A phenylalanine on a helix, amid a surface rich in charged side chains, is the landmark of this site on human ENPP4 (UniProt Q9Y6X5). The binder is a nanobody of 122 residues, with three antigen-binding loops called CDR1, CDR2 and CDR3. All structures and outcomes here are computed, and none is measured.

Target sequence: LPPKLLLVSFDGFRADYLKNYEFPHLQNFIKEGVLVEHVKNVFITKTFPNHYSIVTGLYEESHGIVANSMYDAVTKKHFSDSNDKDPFWWNEAVPIWVTNQLQENRSSAAAMWPGTDVPIHDTISSYFMNYNSSVSFEERLNNITMWLNNSNPPVTFATLYWEEPDASGHKYGPEDKENMSRVLKKIDDLIGDLVQRLKMLGLWENLNVIITSDHGMTQCSQDRLINLDSCIDHSYYTLIDLSPVAAILPKINRTEVYNKLKNCSPHMNVYLKEDIPNRFYYQHNDRIQPIILVADEGWTIVLNESSQKLGDHGYDNSLPSMHPFLAAHGPAFHKGYKHSTINIVDIYPMMCHILGLKPHPNNGTFGHTKCLLVDQWCI

Starting nanobody: EVQLVESGGGLVQPGGSLRLSCAASGFTFDDYAMSWVRQAPGKGLEWVADIYQDGSEKDYVDSVKGRFTISRDNAKKSLYLQMNSLRAEDTAVYYCAKEGYDLLTGYSFDYRGQGTLVTVSS

This is the structural model for those sequences.
Amino acid sequence: LPPKLLLVSFDGFRADYLKNYEFPHLQNFIKEGVLVEHVKNVFITKTFPNHYSIVTGLYEESHGIVANSMYDAVTKKHFSDSNDKDPFWWNEAVPIWVTNQLQENRSSAAAMWPGTDVPIHDTISSYFMNYNSSVSFEERLNNITMWLNNSNPPVTFATLYWEEPDASGHKYGPEDKENMSRVLKKIDDLIGDLVQRLKMLGLWENLNVIITSDHGMTQCSQDRLINLDSCIDHSYYTLIDLSPVAAILPKINRTEVYNKLKNCSPHMNVYLKEDIPNRFYYQHNDRIQPIILVADEGWTIVLNESSQKLGDHGYDNSLPSMHPFLAAHGPAFHKGYKHSTINIVDIYPMMCHILGLKPHPNNGTFGHTKCLLVDQWCI
Amino acid sequence: EVQLVESGGGLVQPGGSLRLSCAASGFTFDDYAMSWVRQAPGKGLEWVADIYQDGSEKDYVDSVKGRFTISRDNAKKSLYLQMNSLRAEDTAVYYCAKEGYDLLTGYSFDYRGQGTLVTVSS
Repeated sequence: LPPKLLLVSFDGFRADYLKNYEFPHLQNFIKEGVLVEHVKNVFITKTFPNHYSIVTGLYEESHGIVANSMYDAVTKKHFSDSNDKDPFWWNEAVPIWVTNQLQENRSSAAAMWPGTDVPIHDTISSYFMNYNSSVSFEERLNNITMWLNNSNPPVTFATLYWEEPDASGHKYGPEDKENMSRVLKKIDDLIGDLVQRLKMLGLWENLNVIITSDHGMTQCSQDRLINLDSCIDHSYYTLIDLSPVAAILPKINRTEVYNKLKNCSPHMNVYLKEDIPNRFYYQHNDRIQPIILVADEGWTIVLNESSQKLGDHGYDNSLPSMHPFLAAHGPAFHKGYKHSTINIVDIYPMMCHILGLKPHPNNGTFGHTKCLLVDQWCI
Repeated sequence: EVQLVESGGGLVQPGGSLRLSCAASGFTFDDYAMSWVRQAPGKGLEWVADIYQDGSEKDYVDSVKGRFTISRDNAKKSLYLQMNSLRAEDTAVYYCAKEGYDLLTGYSFDYRGQGTLVTVSS
């Protein structure tokens, strides 16, 4: 029977939550499988870019989902919640579920993973749910397990997305031990339910399961605001994205806009597009705006108002607070092995290997994940 | 159009009780978590309580735990806050809010009503 893989994301699951909170179910999962303690994600450390990087193995500049809010200067299109399903945005790359279901006798299933309800290269996941945040984890799990167990051609690649702990991280901040402990315990219970359901259906022993996340979360404060209006008049630019990485499309001379912004705050870096640090791999796409502003960790760029969020993400991807983790269990993975760090783009070629798929050109390095896999020589 | 209309505020003595109501329209009420927030004179907004779509999970700010109870009636598209053992520091304008999670922006309040004033004074 072809190898099967379930990829699960719990949005905003900061890597050090594993050390700072109790996870009996996730720890059992890890004990019988593998753990990567830190996954270095892509800049900007936002939901859409990082979920697409996981499934394409590409940096944002290469896959075209460069932020959660975007403007394409060539076509003059705006990416928003009202048109995020336009294939135009997603077609600069081929995600793994498309490659998988184009194989003979294979299909793909998705429960809410970003992009899976979009027909990318005229191909939509064989089974999918339209995104709706009100759908319970239990219903998502019911659909995924039904498809894994009962589909013809068989579902060999499945994804499952859950909004927590990201939502609660924004609401409470990661330093609110009481509220985050309650939220994280609930997530651990959901992981327990997932494992138990897979065991009850006879899927557990022959299914590879990856549990990961897209980014972490850092504490914000009303004492750490950068008021953009105090530095520059709205009429001089179009605001494409605001915080913690602002995307600025000048309406006047770019150098003039840059000069008004460069001394706005000591807690914000201002980059002309060509001066964005090379380590971000965030330059070579028309959707990246001519000026970006990158706030220091825990600082929030605002216009004339206070921020309602107590936690946020999107900051420099070198920050440990922005890093998620990866855990995996299944016939492809070692048992009881712990690894320190991989890049988030490395997940794609590993998944392609597990599924026996030829990866598209990508930025991942298979060698970084070889030690997780039983069929590979670990040097 | 989303509309949230709060009612039930008023003047009450310390130790008294009030029940706040919020009538919701213009959206599928059952699909969204709901919250109460308040704003005391000269202060910022404070979270008071929230409740999941199906009523299964409730949470409260520490200062009101044991005294306030949030509830919802999805058939009537209504949100409630039962406030007992009221204290002077509970004086505020209370707002009903529709919570939202958006993949693009994360957690936020989508909409907030006009509010109802609660004054706790001897």

Numbering runs sequentially along each chain, without an antibody scheme. Each candidate is made from, and compared with, the best design so far, called the working design. At first this is the starting nanobody, which cannot be placed reliably on the target.

## Candidate 1

The changes Leu103Ile + Leu104Phe replace neighbouring leucines in the binder's CDR3, neither of which has dependable contacts. Does the pair help predicted binding, hurt it, or make no difference?

Result: It makes no difference, and the starting design stays. The placement is still uncertain, so contacts offer no explanation.

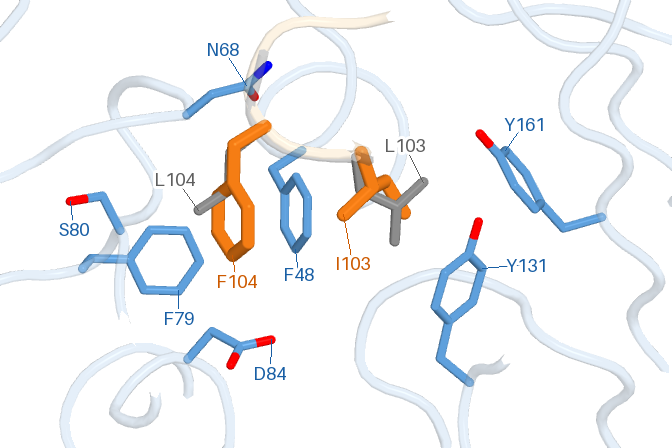
Leu103Ile + Leu104Phe near target Phe48, Phe79, Tyr131 and Tyr161, with old side chains in gray, new ones in orange and target residues in blue. Here and below, any dashes link polar atoms that lie close in one sampled model; the text counts only contacts that most of the models share.

## Candidate 2

Leu103Tyr puts an aromatic ring in place of the first of those leucines, whose partners are unknown. Were the binder to carry it, how would it fare?

Result: It is predicted to fare far better, and this becomes the working design. The nanobody now has a defined position. Its Tyr103 rests against target Phe48, Pro114, Tyr131 and Tyr161, with a hydrogen bond to target Lys85 and a backbone hydrogen bond to Tyr131. A broad, flat ring probably fills this largely aromatic pocket better than a branched leucine.

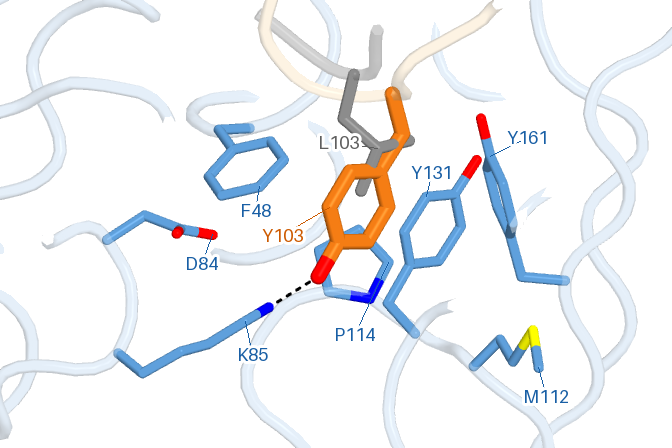
Leu103Tyr with target Phe48, Lys85, Pro114, Tyr131 and Tyr161.

## Candidate 3

Tyr52Lys + Gly100Ser + Tyr103Ile alters two binder loops. In CDR2, Tyr52 grazes target Ser134. In CDR3, Gly100 has no lasting contact and Tyr103 occupies the aromatic pocket. Is this good or bad news for binding?

Result: It is bad news for predicted binding, and the working design stays. The binder no longer settles convincingly on the target. Loss of the ring at 103 is a plausible cause, though the changes are not separated.

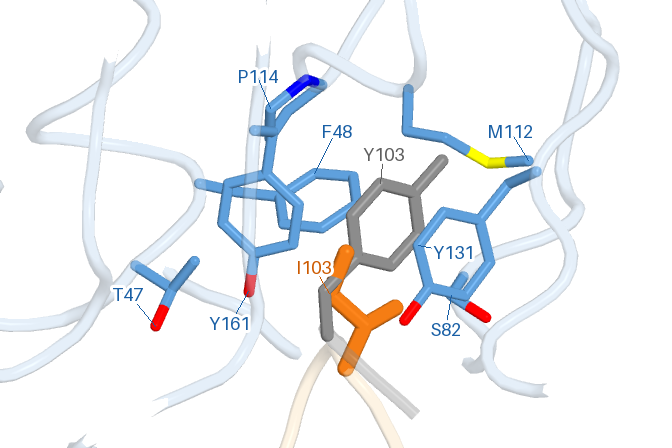
Tyr103Ile with target Phe48, Met112, Pro114, Tyr131 and Tyr161.

## Candidate 4

Next comes Asp59Gln + Leu104Trp. Binder Asp59, in CDR2, forms a salt bridge with target Arg182. Binder Leu104 lies against target Phe48, Asn68, Phe79, Ser80, Asp81 and Asp84, with a backbone hydrogen bond to Asn68. What does the pair do to affinity?

Result: It reduces the predicted affinity and is dropped. No trustworthy arrangement remains. Neutral glutamine cannot form the salt bridge, and tryptophan may be too bulky for the leucine's space. Either could account for the decline.

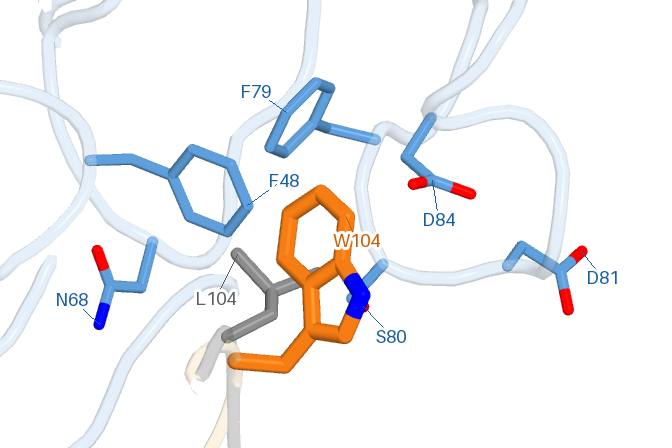
Leu104Trp with target Phe48, Asn68, Phe79, Ser80, Asp81 and Asp84.

## Candidate 5

Consider Ala33Trp + Tyr52Lys + Tyr103Ile. Binder Ala33, in CDR1, has no regular partner, while Tyr52 brushes target Ser134 and Tyr103 sits in the pocket. If you tried these together, what would you anticipate?

Result: A large decline is predicted, so the working design stands. The binder's position again becomes uncertain. As in candidate 3, the ring at 103 is gone. Extra bulk at 33 may add to the damage, but there are no reliable contacts to confirm it.

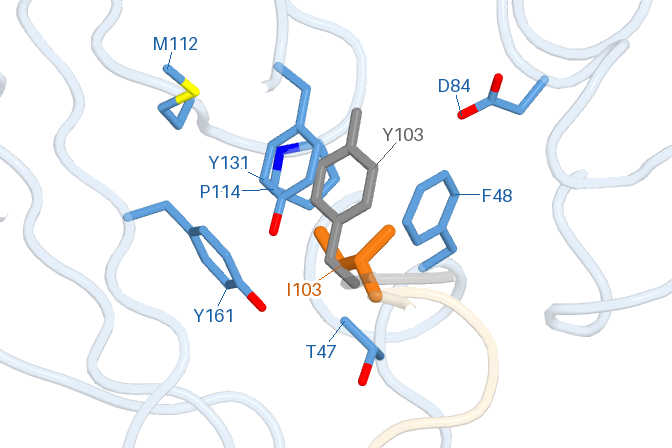
Tyr103Ile with target Thr47, Phe48, Asp84, Tyr131 and Tyr161.

## Candidate 6

Asp31Ser + Gln53Tyr + Glu57Gln changes the edge of the interface. Binder Asp31 in CDR1 and Gln53 in CDR2 just reach target Ser134, and Glu57 in CDR2 skims target Lys186. What is your call: keep, cut, or indifferent?

Result: Cut, because modelled binding worsens. The binder loses its clear placement, which such light contacts do not readily explain. Removing a negative charge near target Lys186 might contribute, as might the larger side chain at binder position 53.

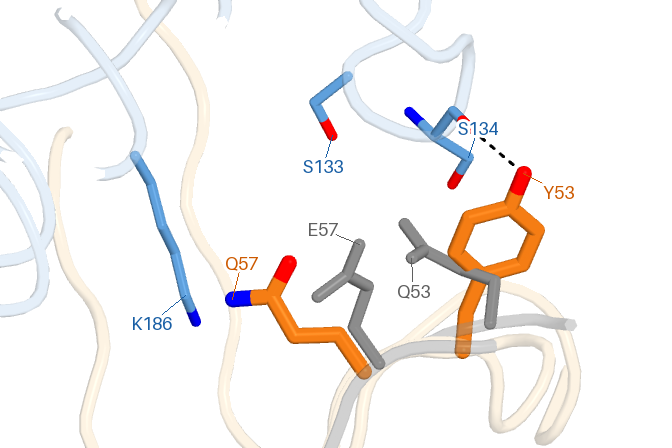
Gln53Tyr + Glu57Gln with target Ser133, Ser134 and Lys186.

## Candidate 7

Asp30Ser + Asp31Ser + Tyr103Trp removes two acids from CDR1 and enlarges the ring in the pocket. Binder Asp30 has no consistent contact, Asp31 grazes target Ser134, and Tyr103 has its pocket contacts and its hydrogen bond to target Lys85. Does the set help, hurt, or do neither?

Result: It helps predicted binding, and all three changes enter the working design. Binder Trp103 gives up the bond to target Lys85, keeps the tyrosine's other contacts and also reaches target Met112 and Trp113. The serines gain no contacts. Fuller packing by the larger ring is therefore the likeliest reason, although it is not tested alone.

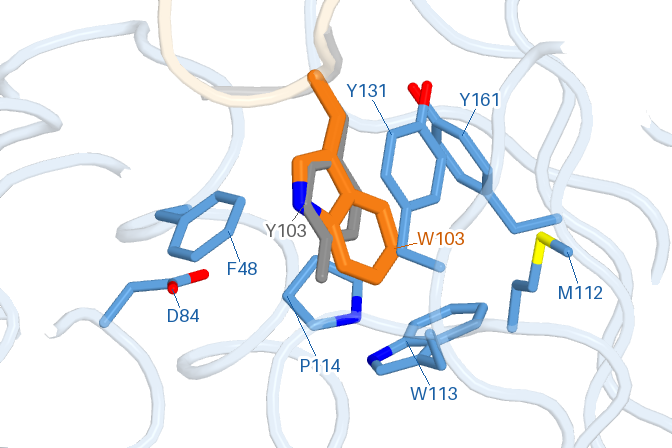
Tyr103Trp with target Phe48, Met112, Trp113, Pro114, Tyr131 and Tyr161.

## Candidate 8

Ser30Asp + Ser31Asp + Ser108Pro restores the CDR1 acids and puts a proline in CDR3. Of these binder serines, only Ser31 meets the target with any regularity, lightly, at Ser134. How would this binder compare with the working design?

Result: It is expected to bind far worse and is set aside. No dependable complex emerges. Proline restricts the backbone and removes an amide hydrogen, so it may distort the loop that presents binder Trp103. Its effect is not isolated from that of the acids.

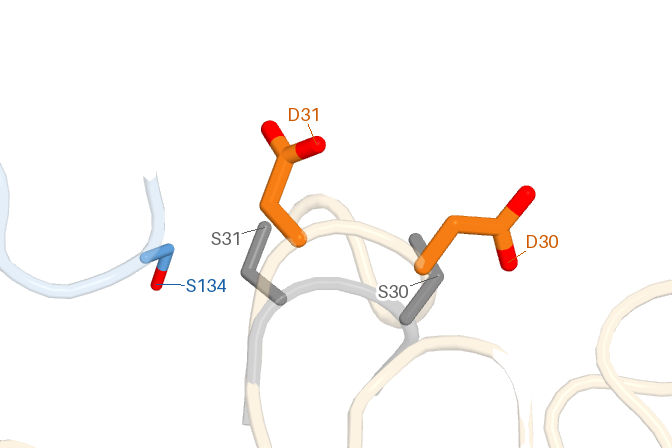
Ser30Asp + Ser31Asp with target Ser134.

## Candidate 9

Now take Asp59Tyr + Tyr101Met + Tyr107Ala. Binder Asp59 pairs with target Arg182. In CDR3, Tyr101 lies against target Glu163, Asp166 and Ala167, with a hydrogen bond to Asp166 and a backbone hydrogen bond to Ser133. Binder Tyr107 leans on target His170 and Lys171. Is this good or bad news for binding?

Result: It is bad news, with far worse predicted binding, and the changes are discarded. The binder cannot be positioned with confidence. Giving up a salt bridge and two contacting rings at once probably removes too much support, though each one's share is unknown.

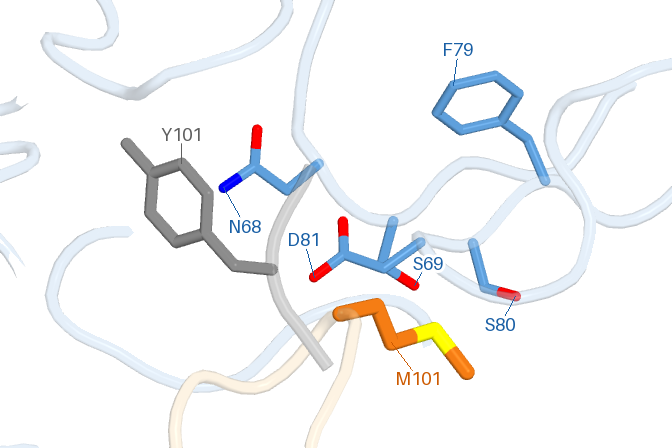
Tyr101Met, with the old binder laid onto the new pose, near target Asn68, Ser69, Phe79, Ser80 and Asp81.

## Candidate 10

Ser30Asp + Ser31Asp + Tyr111Ser combines the CDR1 acids with a smaller residue at the end of CDR3. Binder Ser30 has no stable partner, Ser31 brushes target Ser134, and Tyr111 just reaches target Gln308. What does this do to affinity?

Result: It lowers the computed affinity, and the working design is unchanged. None of the new side chains holds a contact with the target. The lost contacts are too faint to explain much, though the tyrosine may also help support CDR3.

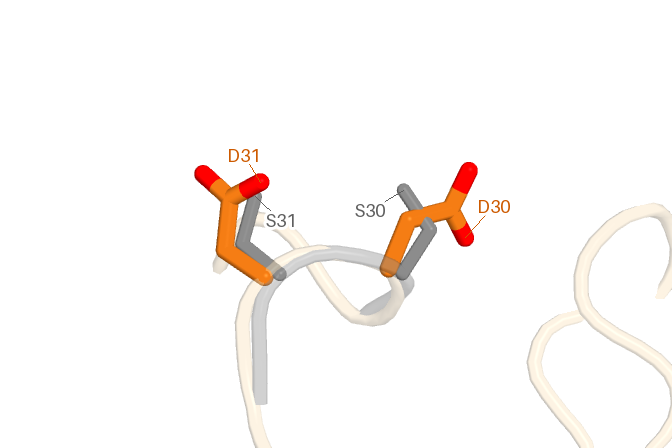
Ser30Asp + Ser31Asp, with the old binder laid onto the new pose and no target residue close enough to draw.

## Candidate 11

Ser30Asp + Ser31Asp + Tyr52Lys combines the same acids with a lysine in CDR2. In the working design, binder Ser30 and Tyr52 have no persistent contacts, and Ser31 grazes target Ser134. What outcome would you expect?

Result: An improvement is predicted, and this becomes the working design. None of the new residues engages the target steadily, so contacts do not explain the gain. It does suggest that the serines from candidate 7 are dispensable, and that Lys52 need not be what hurt candidates 3 and 5.

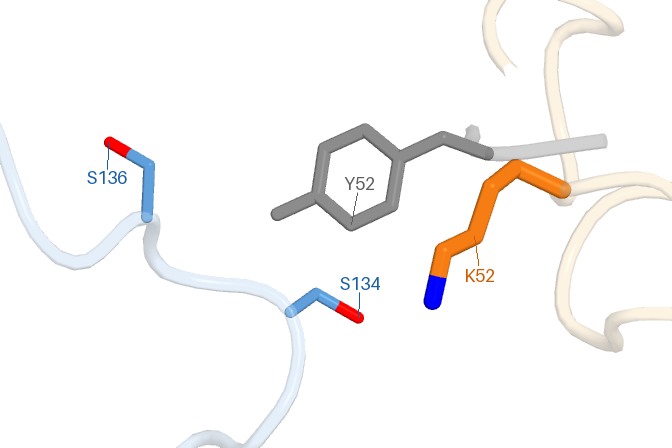
Tyr52Lys with target Ser134 and Ser136.

## Candidate 12

Gly100Ser, now on its own, adds a small side chain at a CDR3 position with no lasting target contact. Would you keep it, cut it, or be indifferent?

Result: Cut it, though predicted binding worsens only slightly. Serine finds no partner on the target either. Glycine's backbone freedom may suit this loop a little better.

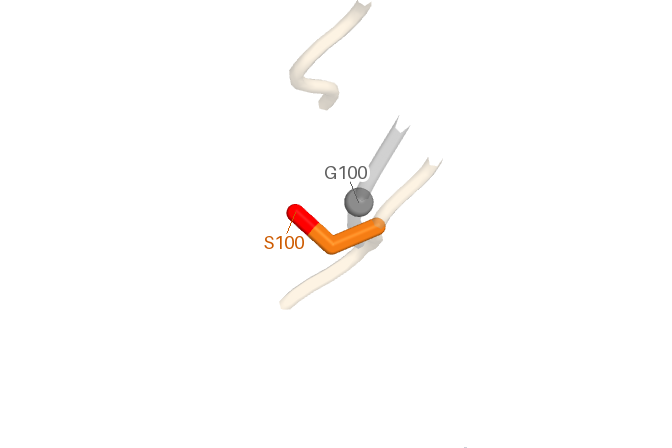
Gly100Ser, with no target residue near enough to be shown.

## Candidate 13

Trp103Met puts a flexible, nonpolar chain in place of the binder ring that nestles among target Phe48, Met112, Trp113, Pro114, Tyr131 and Tyr161. How do you rate it: helpful, harmful, or neutral?

Result: It harms predicted binding, so tryptophan stays. Methionine remains in the pocket but no longer reaches target Trp113, and binder Glu57 loses a salt bridge with target Lys186. New hydrogen bonds, from binder Trp47 to the backbone of target Lys171 and from binder Tyr101 to target Asp11 and Tyr161, do not compensate. Taken with the leucine, isoleucine and tyrosine variants, this suggests that the pocket prefers a large, rigid ring to a merely nonpolar chain.

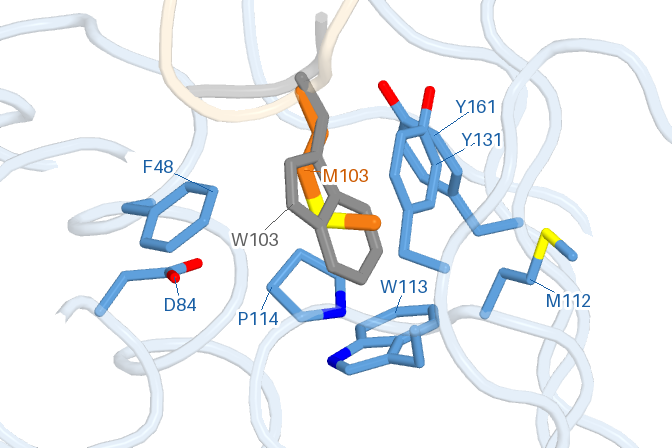
Trp103Met with target Phe48, Met112, Trp113, Pro114, Tyr131 and Tyr161.

## Candidate 14

Tyr32Ser + Ala33Arg + Lys52Ser changes two CDR1 residues and one in CDR2, none in sustained contact with the target. Were the binder to carry these, how would it fare?

Result: It is predicted to fare slightly worse, and the changes are left out. The serines find no steady partners, while binder Arg33 comes close to target Lys171. Repulsion between these positive charges may contribute, as may the loss of binder Tyr32 or Lys52.

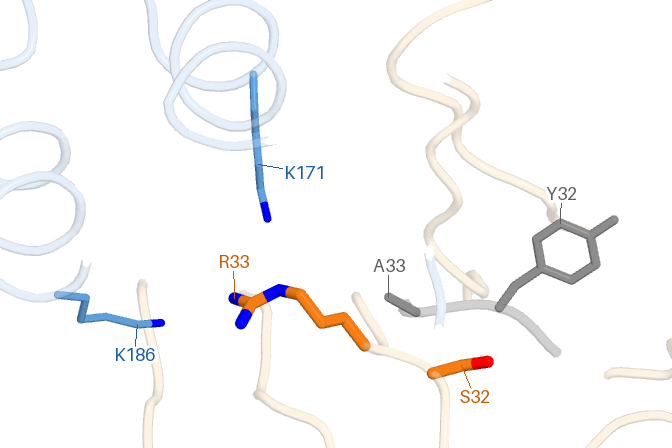
Tyr32Ser + Ala33Arg with target Lys171 and Lys186.

## What the target wants

The best design is candidate 11, which differs from the start only by Tyr52Lys + Leu103Trp. It is predicted to bind far better than the starting nanobody, with moderate confidence in the modelled interface.

Final nanobody: EVQLVESGGGLVQPGGSLRLSCAASGFTFDDYAMSWVRQAPGKGLEWVADIKQDGSEKDYVDSVKGRFTISRDNAKKSLYLQMNSLRAEDTAVYYCAKEGYDWLTGYSFDYRGQGTLVTVSS

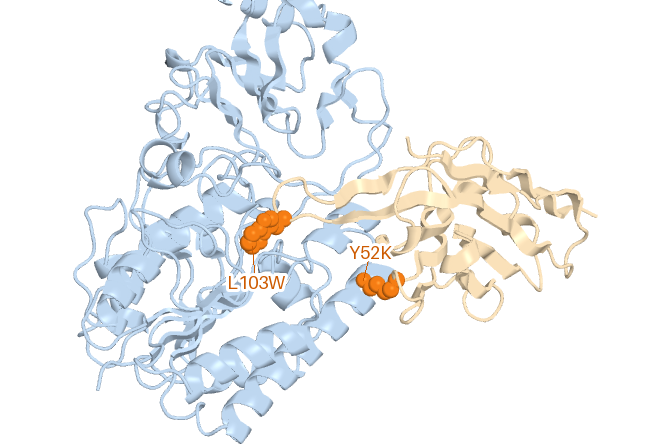
The whole final complex, with the target in pale blue, the binder in pale orange and the side chains that differ from the start as orange spheres.

Above all, the predictions favor a large aromatic side chain at binder position 103, facing the pocket around target Phe48, Trp113, Tyr131 and Tyr161. Tryptophan appears best, followed by tyrosine. Around it, they favor keeping binder Leu104 against target Phe48 and Phe79, binder Tyr101 against target Asp166, and binder Tyr107 against target His170 and Lys171, although these positions are only changed in combinations.

The target's basic patch appears to suit acidic partners. In the final model, binder Asp50 and Glu99 pair with target Lys171, binder Glu57 with target Lys186, and binder Asp59 with target Arg182 and Lys186. The binder's framework Trp47 rests on the same patch. Binder Lys52 is worth retaining, though its role is unexplained.

The predictions disfavor the nonaromatic residues tried at 103 and, slightly, serine at 100. On the weaker evidence of combined changes, they also argue against bulky residues at 33 or 104, proline at 108, serine at 111, removal of the acids at 57 and 59, and a positive charge beside target Lys171.